The first sequence is the target's, and the second belongs to the binder, a nanobody of 115 residues.

Target, prephenate dehydrogenase from Alteromonadaceae: MDKTKLIEQIQENLKDIYHKAIDADTVIQQQQEQGKAKYTELFKDSLFKAKDRQFLPYVEELASDLVLLQESQDDEHFVTQLKVMVAKLEQIHGLLANFKQLTR
Starting binder: QVQLQESGGGLVQAGGSLRLSCAASGSVSGALSMTWYRQAPGKQREWVATMILGSILDYASSVEGRFTLSRDNAKNTVYLQMNSLKPEDTAVYYCNLFQRGRDYWGQGTQVTVSS

Predicted starting complex, target first:
Amino acid sequence: MDKTKLIEQIQENLKDIYHKAIDADTVIQQQQEQGKAKYTELFKDSLFKAKDRQFLPYVEELASDLVLLQESQDDEHFVTQLKVMVAKLEQIHGLLANFKQLTR
Amino acid sequence: QVQLQESGGGLVQAGGSLRLSCAASGSVSGALSMTWYRQAPGKQREWVATMILGSILDYASSVEGRFTLSRDNAKNTVYLQMNSLKPEDTAVYYCNLFQRGRDYWGQGTQVTVSS
């Protein structure tokens, strides 16, 4: 397992999510200012500690998780942390895709 | 929930090629995170290659440059193209899908490389 290469590829995935999250959060803010949006959490039953109406706090949690993954010193702990991150990444990609479809 | 079907194994001469397929059916997410493992008789199961979220790729050093992962999104299938096969590649190859925090396993497909 090439941990450095994996981490670099995850960083690129997060960069893509970050840009999508900024775009989605702009739409959310505009809808709130127009009184059109309901103020509910984005996830009801998520793996994230974050509970917010915008996407960016979830991306920031993933960025913090990546720092911890980079600091992991044993392979078993690294794989466990990686699996949690992959599950969270799966959730936020799905949520961003659904949001984009609903607000096209 | 999710079923995996490996295919594409068989007998091949050293230096030859095979393409393994892992097809997922059922409640499959759009982002495929699939891993190939292999196990030779009397040996521990060994990690071979991983695709994460359909795009992040990593290979064991013993297969890098010879094996290539690819995917077909419409079929929820990940392929392992195995080139320049060696007798030490002989094993049962297993596919794992990691989705929504859970691991799903196929039954395996035999690859035999004759010298």

Prephenate dehydrogenase takes part in making tyrosine, and the chain shown may be only one domain of it. Every structure here, and every verdict on whether a change helps, hurts or leaves binding alone, is computed, not measured; whether any of these binders really binds is unknown.

The binder meets two stretches of target helix and the loop at the target's start. On the first helix, the target offers K5, L6, Q9 and I10; on the second, L82, K83, V86, A87, L89 and E90. The site is therefore a greasy strip edged with charge. In the starting model, binder CDR2 residues I52, L53 and I56 cover much of the strip, while D58 hydrogen-bonds to the backbone of target D2. In CDR3, F98 lies against target K83, V86 and A87, and D103 forms a salt bridge with K83. In CDR1, S29 hydrogen-bonds to target E90. Each step below changes the parent sequence, meaning the best design so far.

The first step makes the change D103H, in CDR3. Set against the parent sequence, the mutant is predicted to be far worse, so the parent stays. D103 had paired its negative charge with the positive charge of target K83. With histidine the model finds no dependable placement for the binder, so no new contact can be read. Loss of the acid's charge is a plausible reason.

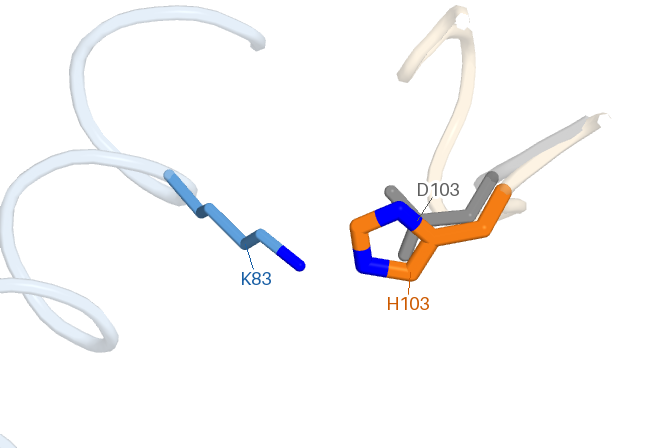
D103H beside target K83, laid onto the earlier design's pose, with the old side chain gray, the new one orange and the target blue. These views use one predicted model apiece and draw its polar contacts as dashes; the text goes by what most predictions agree on, which may be fewer bonds.

The next step pairs S33D in CDR1 with F98Y in CDR3. Against the target, the double variant is predicted to perform far worse than the parent sequence, which is kept. S33 had only grazed target V86, while F98 lay against K83, V86 and A87. The new pose cannot be trusted. Aspartate brings a charge near a greasy valine, which may hurt, but the pair does not show which change matters.

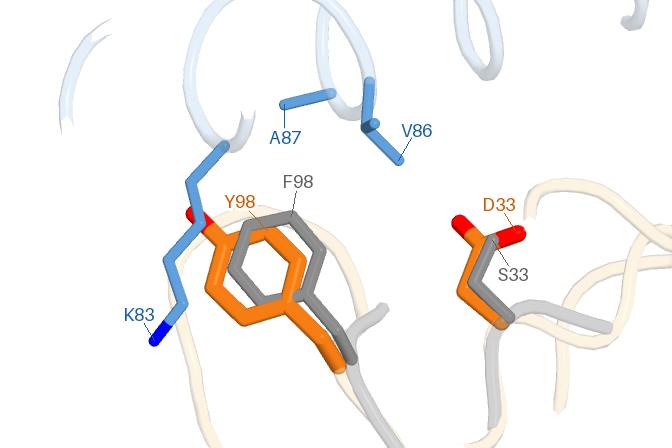
S33D and F98Y near target K83, V86 and A87, laid onto the earlier design's pose.

Now S29K, in CDR1. For the binder carrying it, association with the target is predicted to be strongly disfavored relative to the parent sequence, which remains. S29 had hydrogen-bonded to target E90; K29 has no reliable pose. Opposite charges should attract, so lysine near a glutamate looks reasonable on paper, and the contacts do not explain the result.

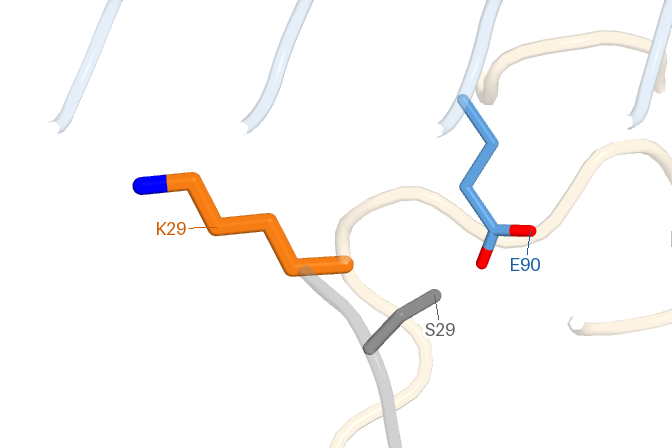
S29K near target E90, laid onto the earlier design's pose.

I56M alters CDR2. Relative to the parent sequence, it is predicted to make an equivalent binder, and the parent is retained. Both I56 and M56 rest against target Q9 and I10, and binder D58 now also touches D2. One greasy side chain replaces another of similar size, which probably accounts for the even result.

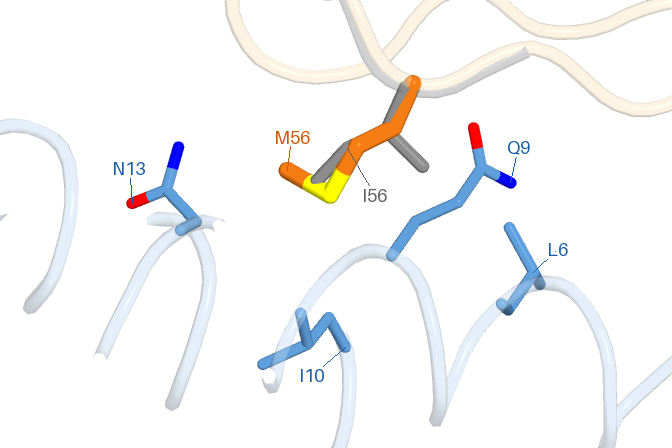
I56M near target L6, Q9, I10 and N13.

S29Y returns to the CDR1 serine. Tagged with this change, the binder is predicted to bind the target far less readily, and the parent sequence stands. The serine's hydrogen bond to target E90 is again the contact at stake, and again no convincing pose emerges. Tyrosine and lysine are both much larger than serine, so limited room here is one possible reading of both results.

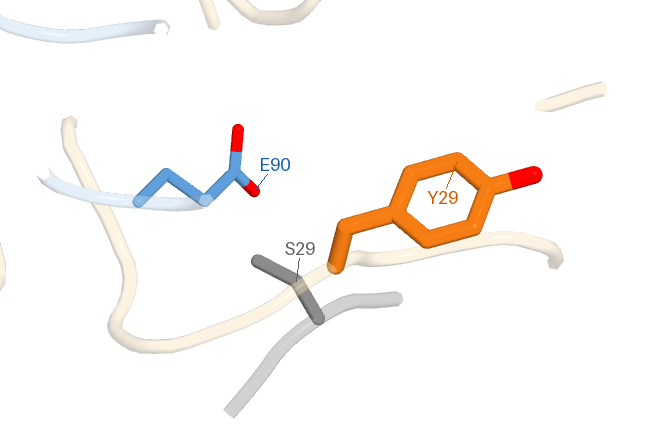
S29Y near target E90, laid onto the earlier design's pose.

The next step combines I56S and D58K, both in CDR2. The predicted binding outlook is strongly negative, and the parent sequence is kept. I56 had covered target Q9 and I10; D58 had hydrogen-bonded to the backbone of D2 and rested on L6. Neither replacement is placed with confidence. Serine gives up greasy surface and lysine reverses a charge; either could be harmful, and the step does not separate them.

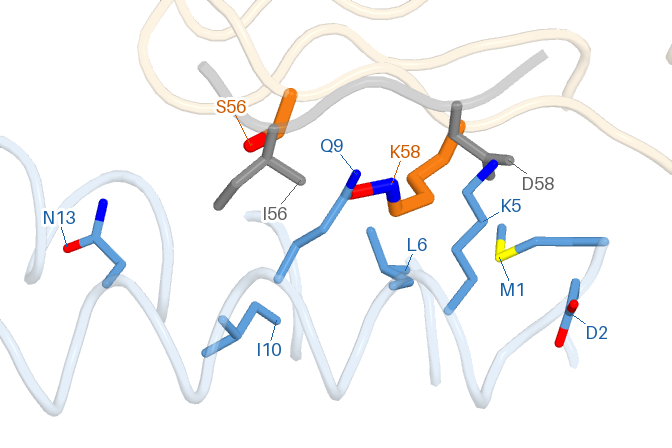
I56S and D58K near target M1, D2, K5, L6, Q9, I10 and N13.

A31R in CDR1 is joined with F98Y in CDR3. Set against the parent sequence, this pair is predicted to be better, and it becomes the new parent. A31 had no steady contact; R31 hydrogen-bonds to target H93 and lies against it, though it also sits near K20, a like charge. Y98 keeps the contacts of F98 with K83, V86 and A87 and adds a hydrogen bond to the backbone of K83. The salt bridge between binder E64 and target K5 disappears. The added polar contacts may outweigh that loss, but the credit belongs to the pair.

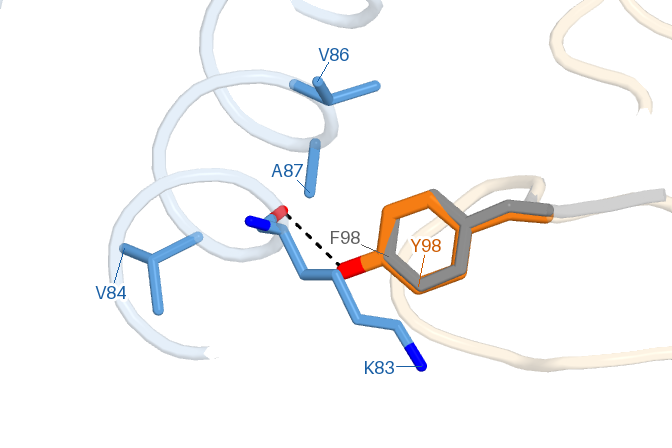
F98Y near target K83, V84, V86 and A87.

L53V and L57H, both in CDR2, come next. Against the target, the variant is predicted to perform far worse than the parent sequence, which stays. L53 had covered target V86, L89 and E90, and L57 had just brushed Q9. No pose of the variant is reliable. Valine is smaller than leucine and would fill less of the greasy surface, a possible cause, though histidine at 57 may share the blame.

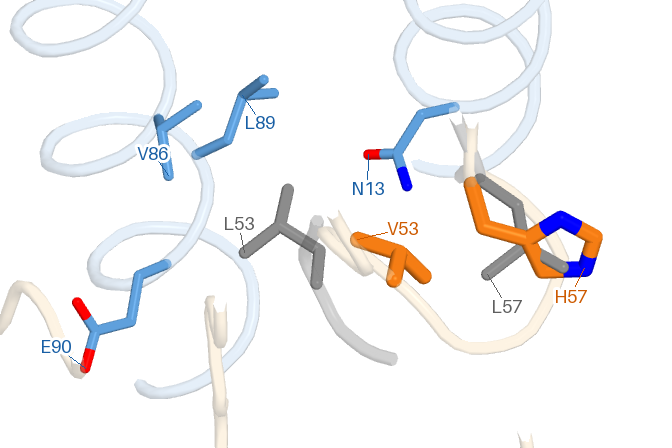
L53V and L57H near target N13, V86, L89 and E90, laid onto the earlier design's pose.

R31P changes the CDR1 arginine. For this variant, association with the target is predicted to be strongly disfavored relative to the parent sequence, which is retained. R31 had hydrogen-bonded to target H93 while sitting near the like-charged K20. The model gives P31 no firm position. Proline's side chain cannot form that hydrogen bond, which probably contributes.

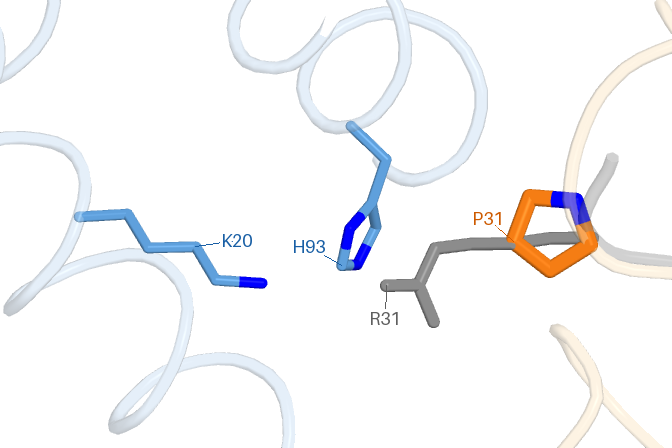
R31P near target K20 and H93.

The next step joins S55V in CDR2 with Y98F in CDR3. Relative to the parent sequence, the pair is predicted to make a far poorer binder, so the parent remains. S55 had only skimmed target Q9. Y98 had lain against K83, V86 and A87 and hydrogen-bonded to the backbone of K83. No trustworthy pose results. Phenylalanine lacks the hydroxyl needed for that hydrogen bond, but its loss cannot be told apart from the effect of V55.

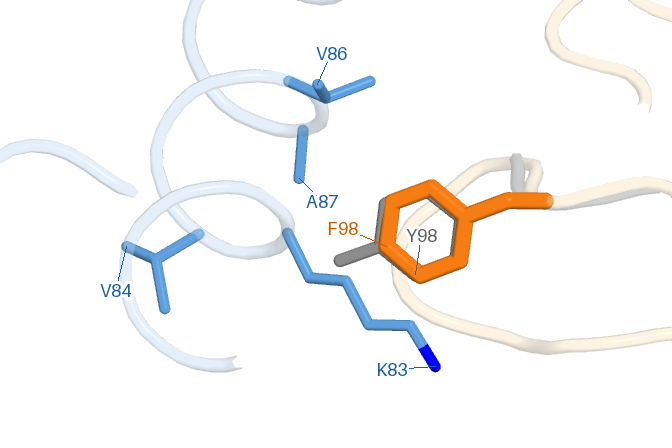
Y98F near target K83, V84, V86 and A87.

G30N in CDR1 and I52L in CDR2 are made together. Tagged with both, the binder is predicted to bind the target more readily, and the double variant becomes the parent sequence. Neither G30 nor N30 holds a steady contact. I52 had rested on target V86 alone, whereas L52 reaches both L82 and V86. That wider greasy contact is the likelier source of the gain, though the changes were not tested apart.

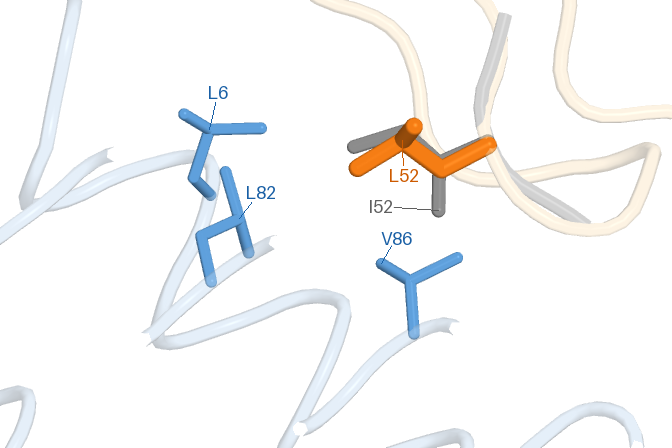
I52L near target L6, L82 and V86.

T35W puts a large aromatic residue in CDR1. The predicted binding outlook is strongly positive, and the change is carried forward. T35 had no steady contact; W35 lies against target M1, V79, L82 and K83. Nearby, S33 gains hydrogen bonds to E90 through both backbone and side chain, and L53 reaches N13. In exchange, S29 loses its hydrogen bond to E90, I56 its contact with I10, and L57 its backbone hydrogen bond to Q9. The broad aromatic surface over greasy target residues plausibly pays for these losses.

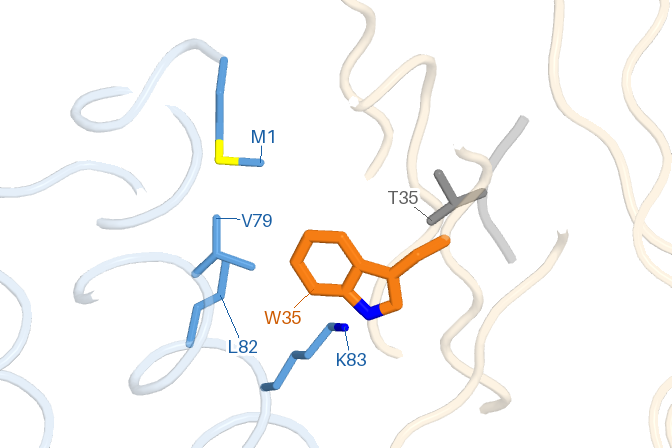
T35W near target M1, V79, L82 and K83.

L32D is another CDR1 change. Set against the parent sequence, it is predicted to be worse, and the parent stays. L32 had only skimmed target E90; D32 places a second negative charge beside it. S29 regains a hydrogen bond to E90 and R31 now leans on E90, but R31 loses its hydrogen bond to H93 and S33 its backbone bond to E90. Repulsion between like charges is a reasonable explanation.

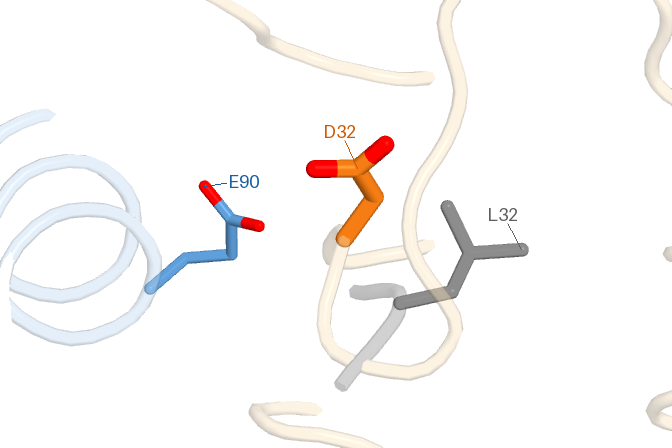
L32D near target E90.

N96S and D103I both fall in CDR3. Against the target, the pair is predicted to perform worse than the parent sequence, which is kept. N96 had hydrogen-bonded to target K83 and D103 had formed a salt bridge with it. The variant settles in a different pose, where S96 has no steady contact and I103 meets D25 and L56, with a backbone hydrogen bond to Q29. Losing two polar partners of K83 may have unsettled the original arrangement, but neither change is isolated.

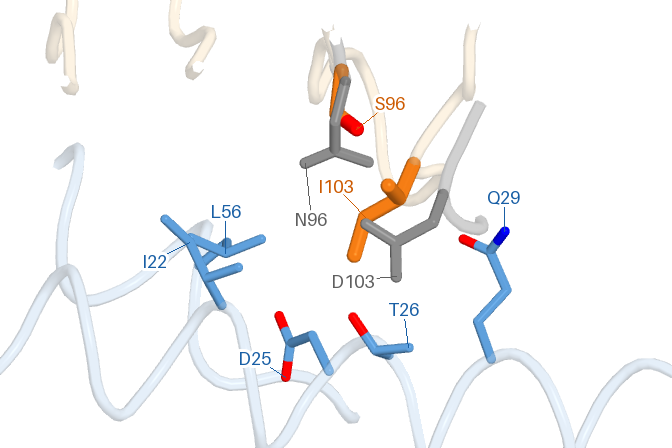
N96S and D103I near target I22, D25, T26, Q29 and L56, with the old binder laid onto the new pose.

R31A and W35T together undo two CDR1 residues. For this variant, association with the target is predicted to be strongly disfavored relative to the parent sequence, which remains. R31 had held target H93, and W35 had covered M1, V79, L82 and K83. The pose shifts: A31 has no steady contact, and T35 merely grazes Y18. Both replacements are much smaller, so lost contact surface is a likely reason, shared between them.

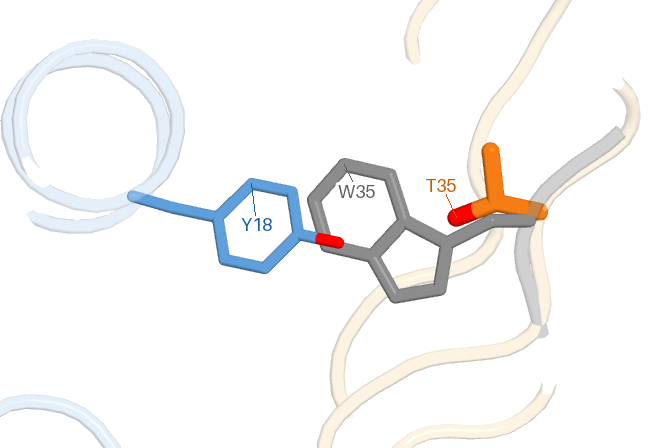
W35T near target Y18, with the old binder laid onto the new pose.

The next step joins S33V in CDR1 with L52F in CDR2. Relative to the parent sequence, the variant is predicted to be a far poorer binder, and the parent is retained. S33 had hydrogen-bonded to target E90 through backbone and side chain; L52 had covered L82 and V86. The model offers no convincing pose. Valine's side chain cannot hydrogen-bond, and phenylalanine is bulkier than leucine; either may matter.

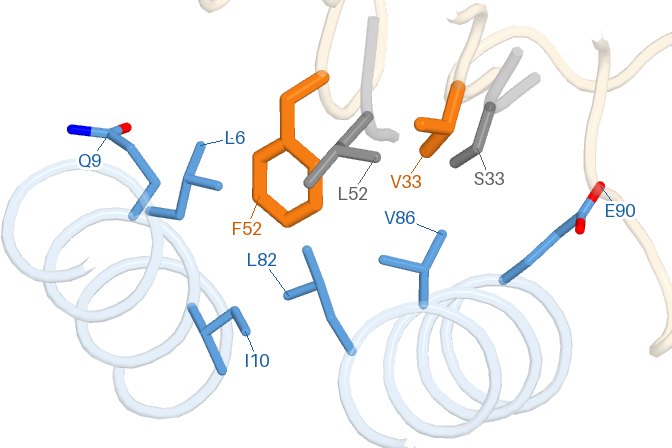
S33V and L52F near target L6, Q9, I10, L82, V86 and E90.

L32H in CDR1 accompanies D58T in CDR2. Tagged with both, the binder is predicted to bind the target far less readily, and the parent sequence stands. H32 skims target E90 much as L32 did. T58 still rests on L6 but loses the hydrogen bond to the backbone of D2, and W35 no longer touches M1. New hydrogen bonds, from Y37 to K83 and from S61 to the backbone of M1, do not make up the difference. Loss of the acid at 58 may contribute, though the contacts explain so large a drop only in part.

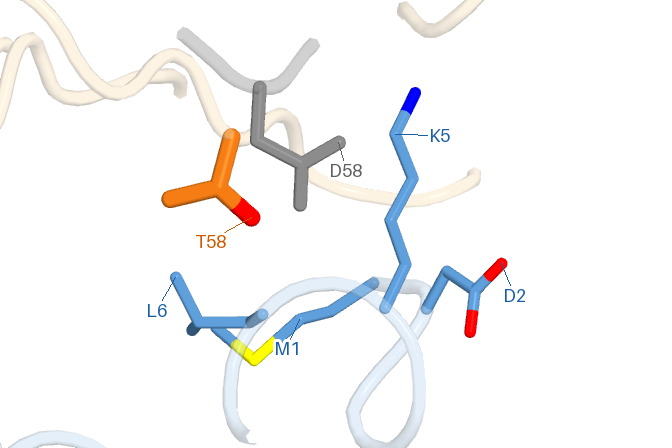
D58T near target M1, D2, K5 and L6.

Y98G strips the side chain from a CDR3 position. The predicted binding outlook is negative, and the parent sequence is kept. Y98 had lain against target K83, V84 and A87; G98 only brushes K83. With no side chain to cover the helix, glycine probably leaves a gap in the contact surface.

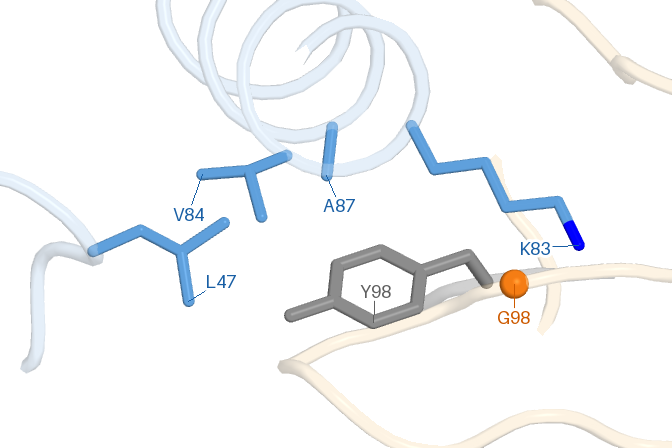
Y98G near target L47, K83, V84 and A87.

L53E and I56L both alter CDR2. Set against the parent sequence, the pair is predicted to be far worse, and the parent remains. L53 had covered target N13, V86, L89 and E90. E53 hydrogen-bonds to Q9 and N13 but keeps only V86 among the old packing contacts. L56 spreads over K5, L6 and Q9, while S33 loses both hydrogen bonds to E90. A charged side chain suits a greasy patch poorly, which may explain the drop, though the effect of L56 is not separated.

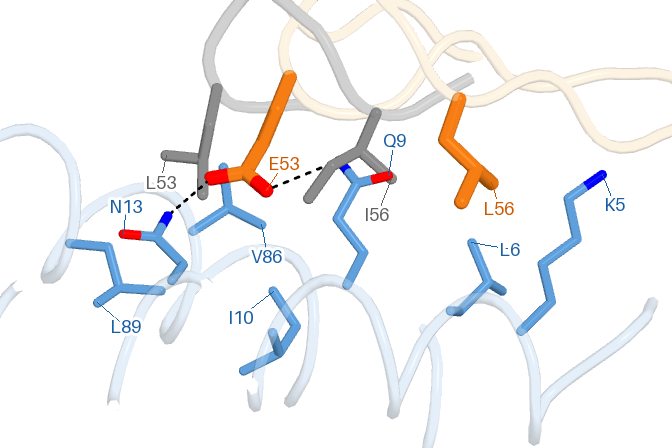
L53E and I56L near target K5, L6, Q9, I10, N13, V86 and L89.

The best design overall is therefore the one that carries G30N, A31R, T35W, I52L and F98Y, predicted to be far better than the starting binder.

Final binder: QVQLQESGGGLVQAGGSLRLSCAASGSVSNRLSMWWYRQAPGKQREWVATMLLGSILDYASSVEGRFTLSRDNAKNTVYLQMNSLKPEDTAVYYCNLYQRGRDYWGQGTQVTVSS

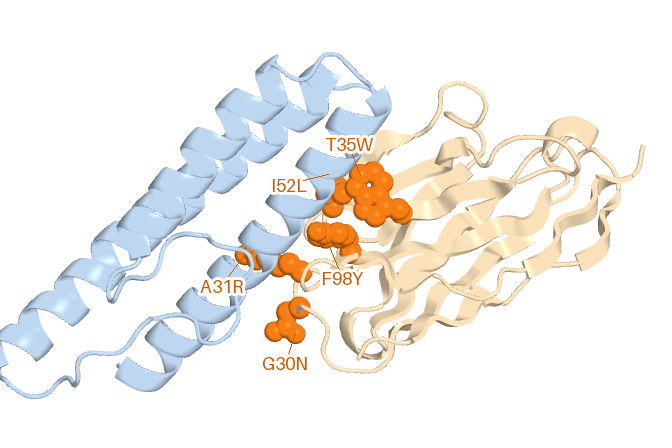
The whole final complex, target pale blue and binder pale orange, with the side chains that differ from the start as orange spheres.

What this target wants, as far as the predictions show, is a greasy core held in place by a few well-placed polar contacts. The clearest lesson is at binder position 35, where tryptophan alone brings a large predicted gain by covering target M1, V79, L82 and K83. Around it, the predictions favor leucine at 52 and 53, facing L82, V86 and L89. Valine or glutamate at 53 and phenylalanine at 52 appear only in losing pairs, so the case against each is suggestive. Position 56 accepts isoleucine or methionine equally well.

Target K83 favors an acid at 103, and probably asparagine at 96. An aromatic residue suits position 98: glycine alone is worse there, while the preference for tyrosine over phenylalanine rests on paired changes. Near target E90, the predictions favor keeping serine at 29, where both lysine and tyrosine fail singly, and probably at 33. They disfavor an acid at 32. Arginine at 31 reaches H93 and proline is a poor substitute, while aspartate at 58, which holds the backbone of D2, looks worth keeping, though it was only ever changed alongside another residue.

The things to avoid, then, are charge set into the greasy strip, a negative charge beside E90, and the loss of the acid that faces K83.